Student: What is the starting design, and how does it sit on its target?
The target is a GyrI-like small molecule binding domain-containing protein from Treponema: MAGYDCTDKQKAETFGLSVMHIPEAEYAVVQLKGPVPDCIHQGWKYVMDTFFPEQGYRHAGTPDFEVYKEGDMYDKNYNMELWVPIIKE
The binder is a nanobody, numbered sequentially along its chain: QVQLVESGGGLVQAGGSLRLSCAASGSILSLYYVGWYRQAPGKERELVAAIRIATDMTYYADSVKGRFTISRDNAKNTVYLQMNSLKPEDTAVYYCAAFERFSGRMYWGQGTQVTVSS

A model of the two together, with the target as the first chain:
């Protein structure tokens, strides 16, 4: 099969892909222990109720990310990360 | 604050089907996750299914995989749970829940009873 060109936003959208530019940001990386989605909810609750008030941060307003690792995401011992963009209050 | 209203519960014979609906008070596109939990008498509330609104990634409890399907209709601001091949052990109160990440809060509906008779 010959190669194809997916190097710009318009061509990526033709193939059903999207291009998003992620602003540079400092991140809090929260270690989560499953199962999904409950562990992600608990991570956000920790960030909003504890980490932000105690450390004086807020969400920077740029994209946040769920970083999934290999394994059974329904397992109570599943590990993943939540990346939250932060800015000092 | 999001308000959630469940409907579609009832009595059904084993092997039958029901579809639950969860109508949100505003656009579901602003929600992070929407899911269905259930609680049988004397047991802890357990996750049944969830959908990540931004991606349509779905999550199912092992006990319902292959029998239940979560879906959504953005125009109606509604999330559905299609329950097929129902078993007596599926008998529970089913709750719709939504997660808003910036509040760090789960919001819960009132629950709808599902009873599966043998």
């Amino acid at each position: 099969m010959a190669g194809y060109d997916c190097t710009d936003k318009q061509k990526a959208e033709t193939f059903g892909l999207s291009v998003m530019h992620i602003p540079e940001a400092e991140y809090a990386v929260v270690q989560l222990k499953g199962p999904v989605p409950d562990c992600i909810h608990q991570g956000w609750k920790y960030v909003m109720d504890t980490f932000f008030p105690e450390q004086g941060y807020r969400h920077a307003g740029t994209p946040d990310f769920e970083v999934y690792k290999e394994g059974d995401m329904y397992d109570k011992n599943y590990n993943m990360e939540l990346w939250v963009p932060i800015i000092k209050e | 604050q999001v308000q959630l209203v469940e409907s579609g519960g009832g009595l059904v014979q084993a092997g039958g089907s029901l579809r639950l609906s969860c109508a949100a008070s505003g656009s579901i596109l602003s929600l992070y996750y929407v899911g269905w939990y259930r609680q049988a008498p004397g047991k802890e509330r357990e996750l049944v299914a969830a959908i990540r609104i931004a991606t349509d990634m779905t999550y199912y409890a092992d006990s319902v995989k292959g029998r239940f399907t979560i879906s959504r209709d953005n125009a109606k601001n509604t999330v559905y749970l299609q329950m097929n091949s129902l078993k007596p052990e599926d008998t529970a109160v089913y709750y719709c829940a939504a997660f808003e990440r910036f509040s760090g809060r789960m919001y819960w509906g009132q629950g709808t009873q599902v009873t599966v008779s043998s």

Tutor: Structures and outcomes here are computed, not measured, with each effect reflecting how a prediction rates the interface. The binder's CDR1 meets target residues P37, I40, H41 and W44 in helices and E66 and Y68 in a strand. CDR2 reaches the target's V36, E66, Y68 and M73, while CDR3 covers H41, W44, M48, H59 and D64. Framework residues also touch the target's P37, D38 and Y74.

Student: The binder's Y33, in CDR1, rests against target P37, I40 and H41 and hydrogen-bonds to E66 and Y68. After Y33E, does predicted binding go down?

Tutor: No, it goes up sharply, and this variant becomes the parent. E33 still touches target P37 and H41 and gains a hydrogen bond to H41. Its other contacts go, as do a few elsewhere, including binder Y37's bond to target D38. A smaller, acidic partner for the histidine may suit this spot better than a bulky ring.

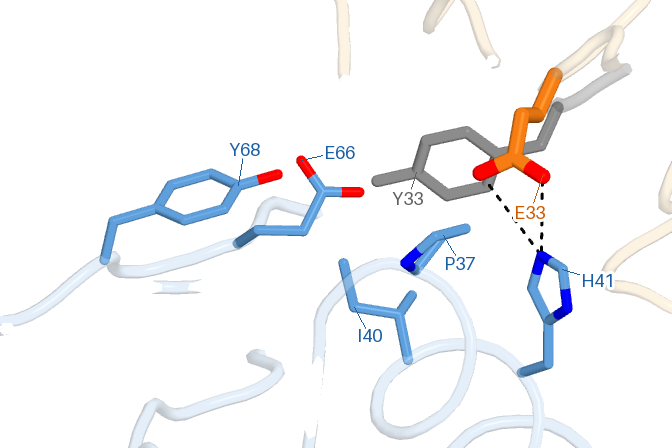
Y33E near target P37, I40, H41, E66 and Y68, with the old side chain gray, the new one orange and target residues blue. Here and below, any dashes link polar atoms that lie close in one sampled model; the text follows the consensus of the predictions, so the two can differ.

Student: R101 in CDR3 lies against target W44 and forms a salt bridge with D64. If the parent acquires R101S, which way would binding move?

Tutor: Far downward, the prediction says. Serine still touches W44 but loses the salt bridge, and the binder's E33 and F102 loosen against target H41 and M48, respectively. The charge pair probably helps anchor CDR3 in this parent.

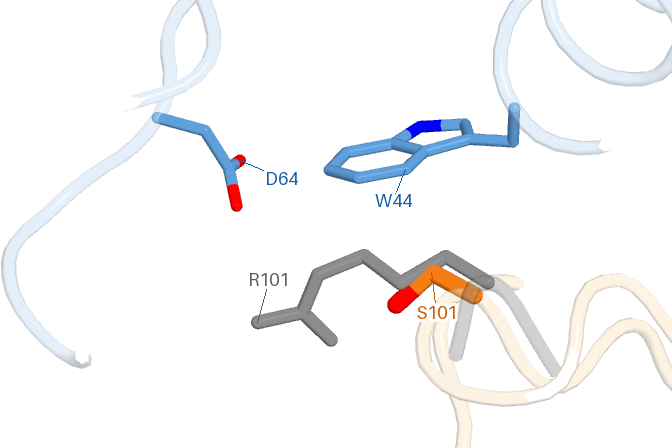
R101S beside target W44 and D64.

Student: L31 in CDR1 has no steady target contact. Does L31F compromise recognition?

Tutor: Yes, predicted recognition is compromised. Phenylalanine makes no lasting contact either, while binder E33 loosens against target H41 and binder Y60 loses its backbone hydrogen bond to target Y74. The effect seems indirect, perhaps through loop shape.

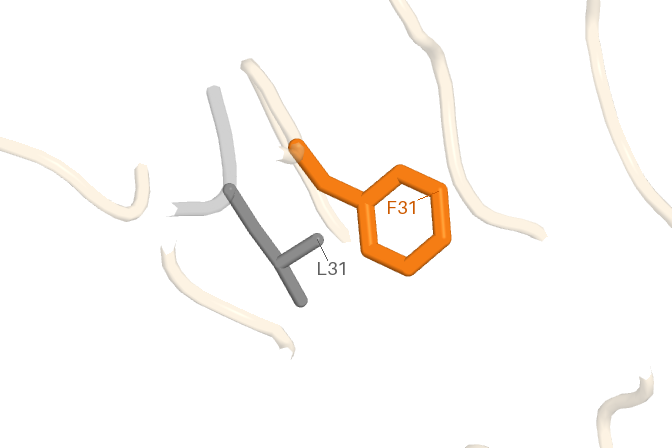
L31F, with no target residue close enough to draw.

Student: R105 in CDR3 also lacks a steady contact. Verdict on R105D?

Tutor: Neutral in the model, so the parent stays. Aspartate only grazes target K45, which suggests that charge matters little this far toward the edge.

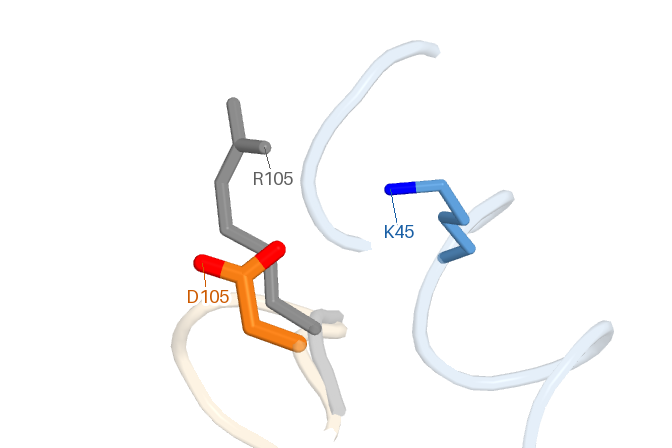
R105D near target K45.

Student: R52 in CDR2 forms a salt bridge with target E66, and F99 in CDR3 lies against target H41 and W44. With R52N and F99V, does predicted binding drop?

Tutor: Yes, steeply, and the model cannot place the binder reliably. A positive charge and an aromatic ring disappear together, so either loss could be responsible.

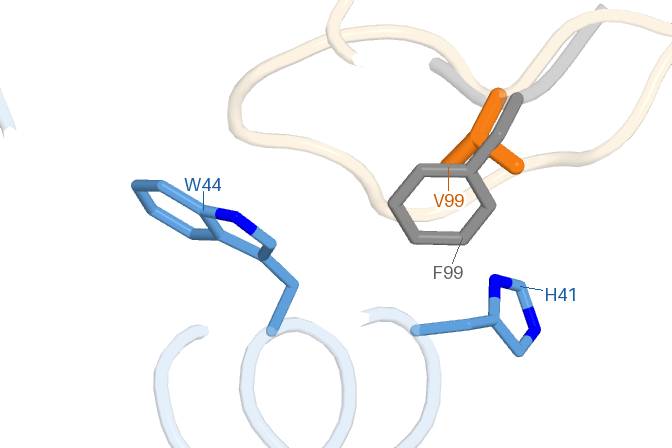
F99V near target H41 and W44.

Student: Suppose the parent takes F99N, at that same H41 and W44 contact, plus F102Q, where CDR3 meets target M48 and H59. Where would binding go?

Tutor: A long way down, most likely, with no dependable pose. Polar amides probably cover this largely hydrophobic patch poorly, though their effects cannot be separated.

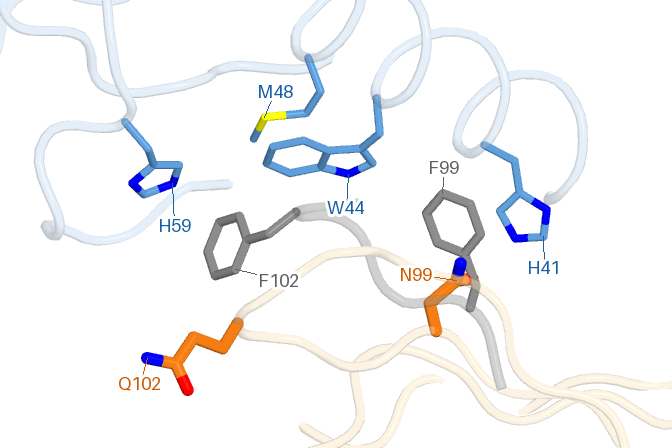
F99N and F102Q laid onto the parent's pose, near target H41, W44, M48 and H59.

Student: R101 contacts target W44 and D64, and M106 in CDR3 touches target H41. Does R101S with M106W compromise recognition?

Tutor: No, predicted recognition improves, and this becomes the parent, carrying E33, S101 and W106. Tryptophan lies against H41, while serine touches W44 and now hydrogen-bonds to D64. Binder Y32 gains contact with target D64 and E66, although E33 leaves target P37, F99 leaves H41 and F102 leaves M48.

R101S alone fared much worse on the same parent, so M106W makes the difference alongside serine, perhaps as its broad ring resettles the loop. Its effect alone is unknown.

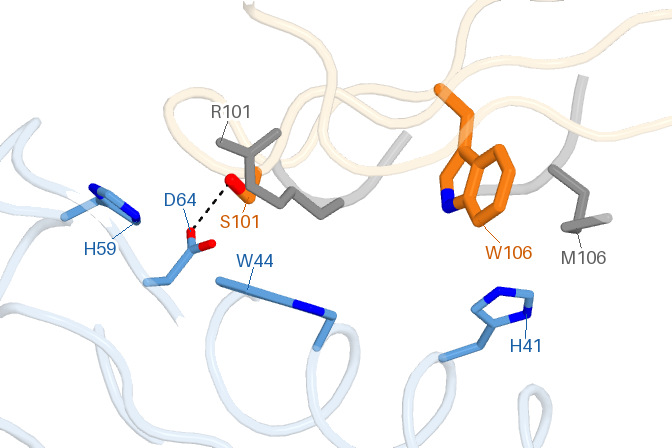
R101S and M106W near target H41, W44, H59 and D64.

Student: The binder's R52 now forms salt bridges with target D64 and E66, and F102 rests on target H59 and G61. Verdict on R52S with F102Y?

Tutor: Strongly detrimental, as modelled. Tyrosine keeps the phenylalanine's contacts, whereas serine holds on to nothing. That points toward the lost salt bridges, without clearing the tyrosine.

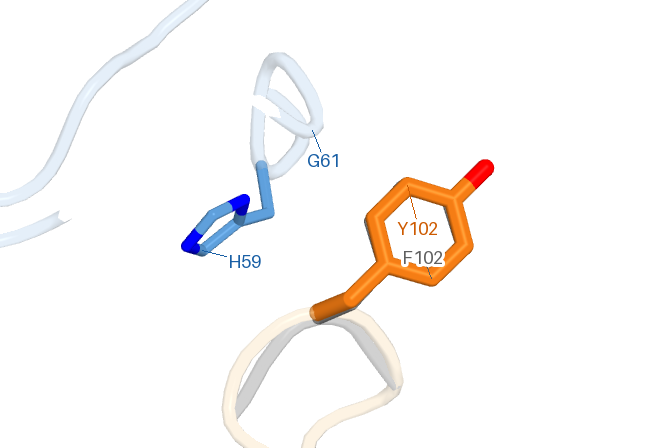
F102Y beside target H59 and G61.

Student: After F102H alone, at that H59 and G61 contact, does predicted binding fall?

Tutor: No, it stays about level, and the parent is kept. Histidine touches the same target residues, so a flat ring may be enough here even when it is more polar.

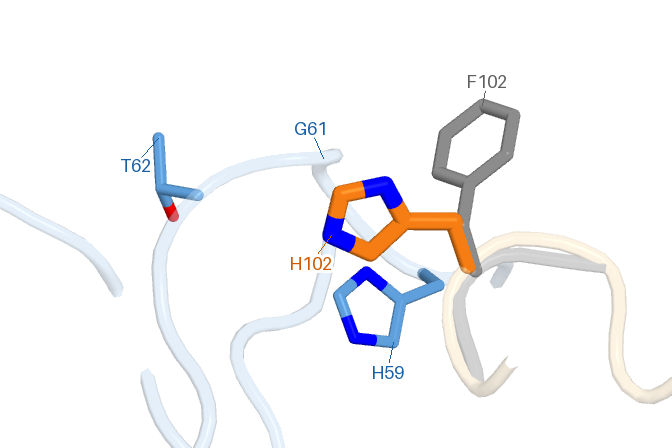
F102H near target H59, G61 and T62.

Student: T58 in CDR2 only brushes target M73 and Y74. Which way would T58Y move binding?

Tutor: Probably nowhere; the prediction stays flat and the parent stands. Tyrosine merely skims Y74, so its extra surface apparently finds little to cover.

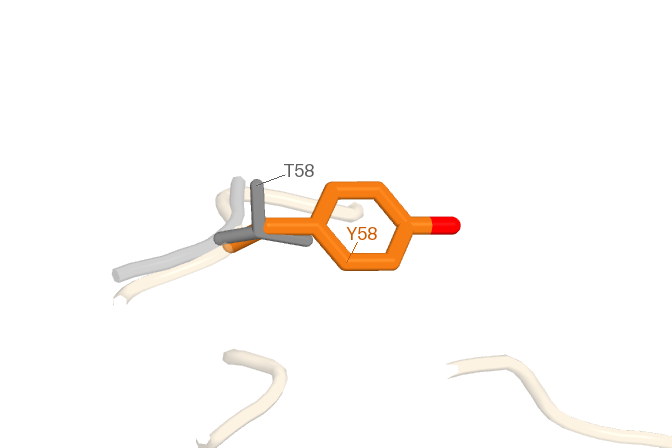
T58Y, with no target residue near enough to show.

Student: Y59 in CDR2 nestles against target V36, P37 and M73 and hydrogen-bonds to Y68, while binder W106 covers target H41. Do Y59G and W106F compromise recognition?

Tutor: Yes, severely in the prediction. Neither new residue keeps a steady contact. Glycine removes both ring and hydroxyl, and phenylalanine may be too small to hold H41, so both could contribute.

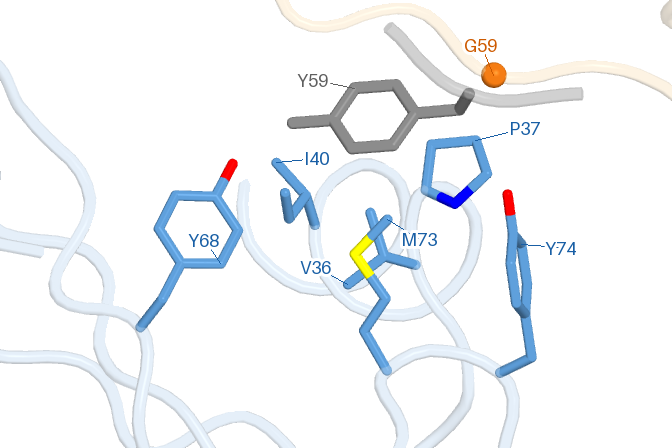
Y59G near target V36, P37, I40, Y68, M73 and Y74.

Student: M57 in CDR2 touches target Y68 and M73, and binder F99 lies against target W44. Verdict on M57F with F99Y?

Tutor: Predicted to be very detrimental. F57 keeps M73 but loses Y68, and Y99 still meets W44. A rigid ring may fit worse than flexible methionine, or the added hydroxyl may be unwelcome; the pair leaves that open.

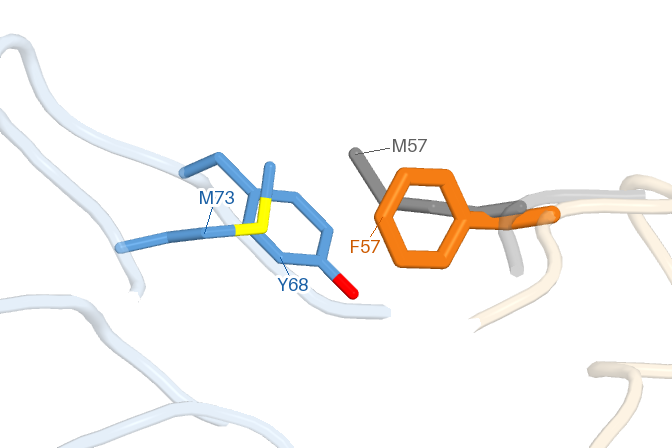
M57F beside target Y68 and M73.

Student: Besides F99 on target W44, CDR3 has G104 just reaching target M48. With F99P and G104S, does predicted binding decline?

Tutor: Yes, greatly, and no convincing arrangement emerges. Proline removes the aromatic ring and constrains the backbone, while serine gives up glycine's flexibility. Either could disturb the loop.

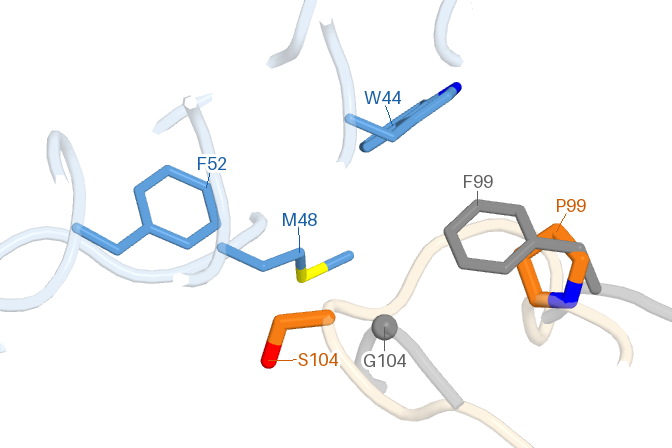
F99P and G104S near target W44, M48 and F52.

Student: If F99D alone replaces the ring touching target W44, where would binding head?

Tutor: Sharply downward, by prediction, with the binder's placement uncertain. This isolates position 99: a short, charged side chain is probably a poor partner for the tryptophan's broad, nonpolar face.

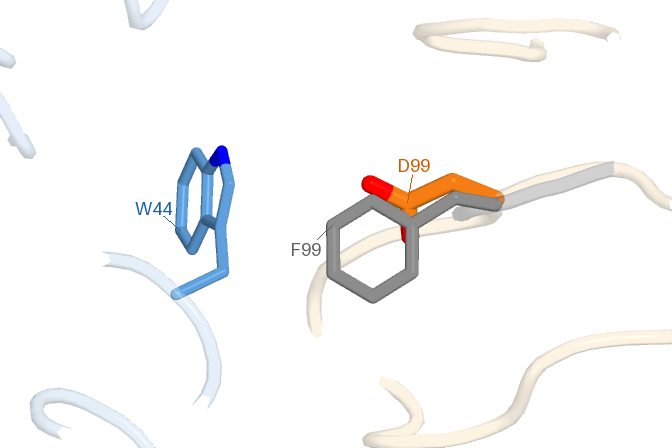
F99D laid onto the parent's pose, beside target W44.

Student: Does F99W, at the same W44 contact, compromise recognition?

Tutor: Yes, modelled recognition suffers badly. The larger ring keeps target W44 and adds M48, but binder E33 loosens against target H41 and framework K65 leaves target Y74. The extra bulk may shift the whole binder, suggesting that this site needs phenylalanine's particular size and shape.

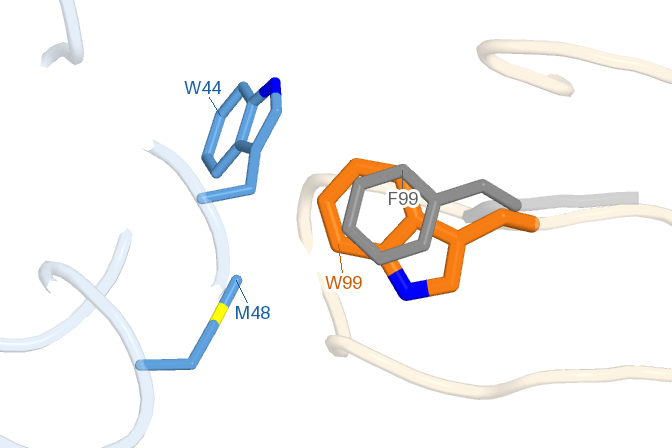
F99W near target W44 and M48.

Student: F99 meets target W44, and F102 meets target H59 and G61. Verdict on F99L with F102M?

Tutor: Heavily detrimental in the model, which finds no trustworthy pose. Both replacements are hydrophobic, so greasiness alone seems insufficient. Flat rings may matter at one or both positions.

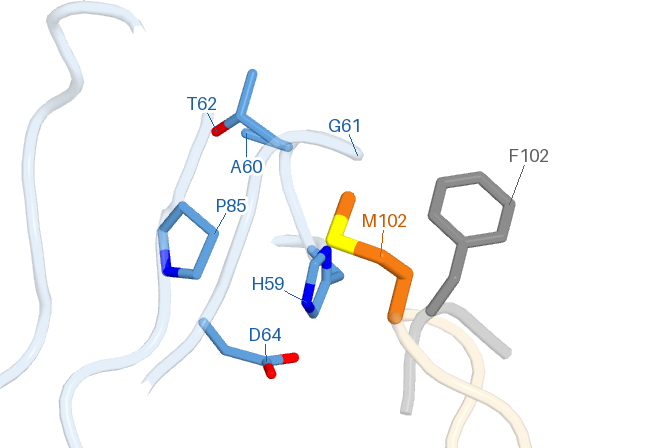
F102M laid onto the parent's pose, near target H59, A60, G61, T62, D64 and P85.

Student: G104 makes only a glancing contact with target M48. After G104L alone, does predicted binding go down?

Tutor: Yes, a long way, and the docking becomes unreliable. That faint contact explains little. The loop may need glycine's backbone freedom, or there may be no room for a side chain.

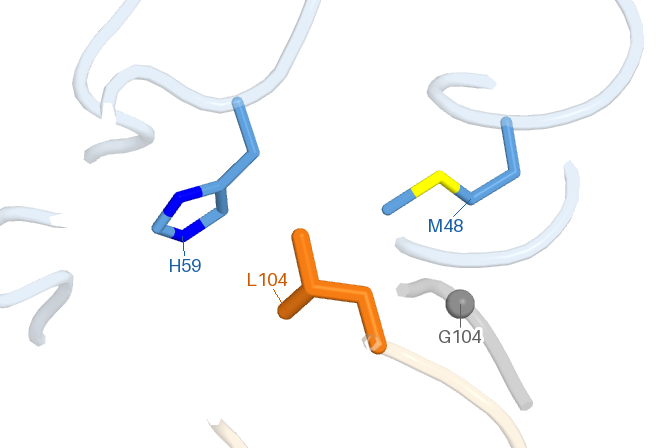
G104L laid onto the parent's pose, near target M48 and H59.

Student: R52 pairs with target D64 and E66, and W106 rests on target H41. If the parent acquires R52K and W106T, which way would binding move?

Tutor: Steeply downward, most likely, without a credible pose. Lysine keeps the charge but lacks arginine's forked head for bridging acids, and threonine offers far less surface than tryptophan. Neither can be singled out.

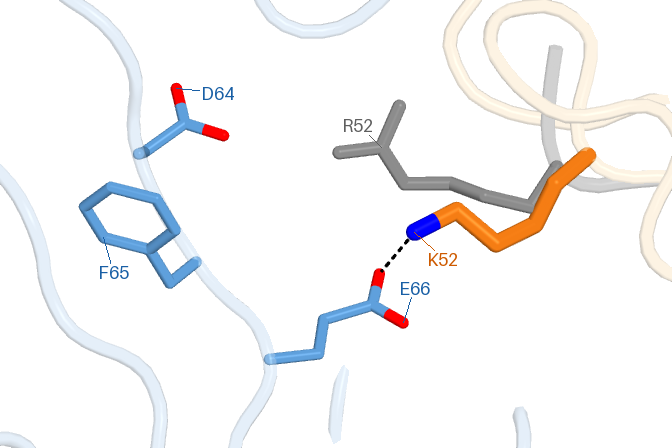
R52K near target D64, F65 and E66.

Student: Which design is best overall?

Tutor: The parent carrying Y33E, R101S and M106W, whose modelled interface is confident and rates far above the start.
Its sequence is: QVQLVESGGGLVQAGGSLRLSCAASGSILSLYEVGWYRQAPGKERELVAAIRIATDMTYYADSVKGRFTISRDNAKNTVYLQMNSLKPEDTAVYYCAAFESFSGRWYWGQGTQVTVSS

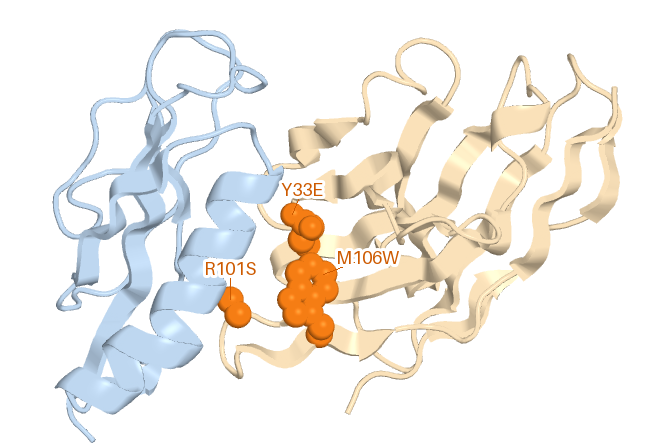
The final complex, with the target pale blue, the binder pale orange and side chains that differ from the start as orange spheres.

Student: So what does this target want from a binder?

Tutor: The predictions favor glutamate at binder position 33, hydrogen-bonding to target H41, and phenylalanine at 99 against target W44. They favor tryptophan at 106 over H41 together with serine at 101, which bonds to target D64. At 102, phenylalanine or histidine suits target H59 and G61.

They also favor keeping R52 for the target's acidic D64 and E66, and M57 and Y59 for the patch around its Y68 and M73, although those positions changed only in pairs. Binder Y32, never varied, hydrogen-bonds to target W44 and E66, and framework L47 and K65 touch target P37 and Y74.

The replacements to avoid are charge or extra bulk at 99, a large side chain in place of G104, phenylalanine at 31, and serine at 101 without W106. Those tried at the peripheral positions 58 and 105 bring little predicted gain or loss.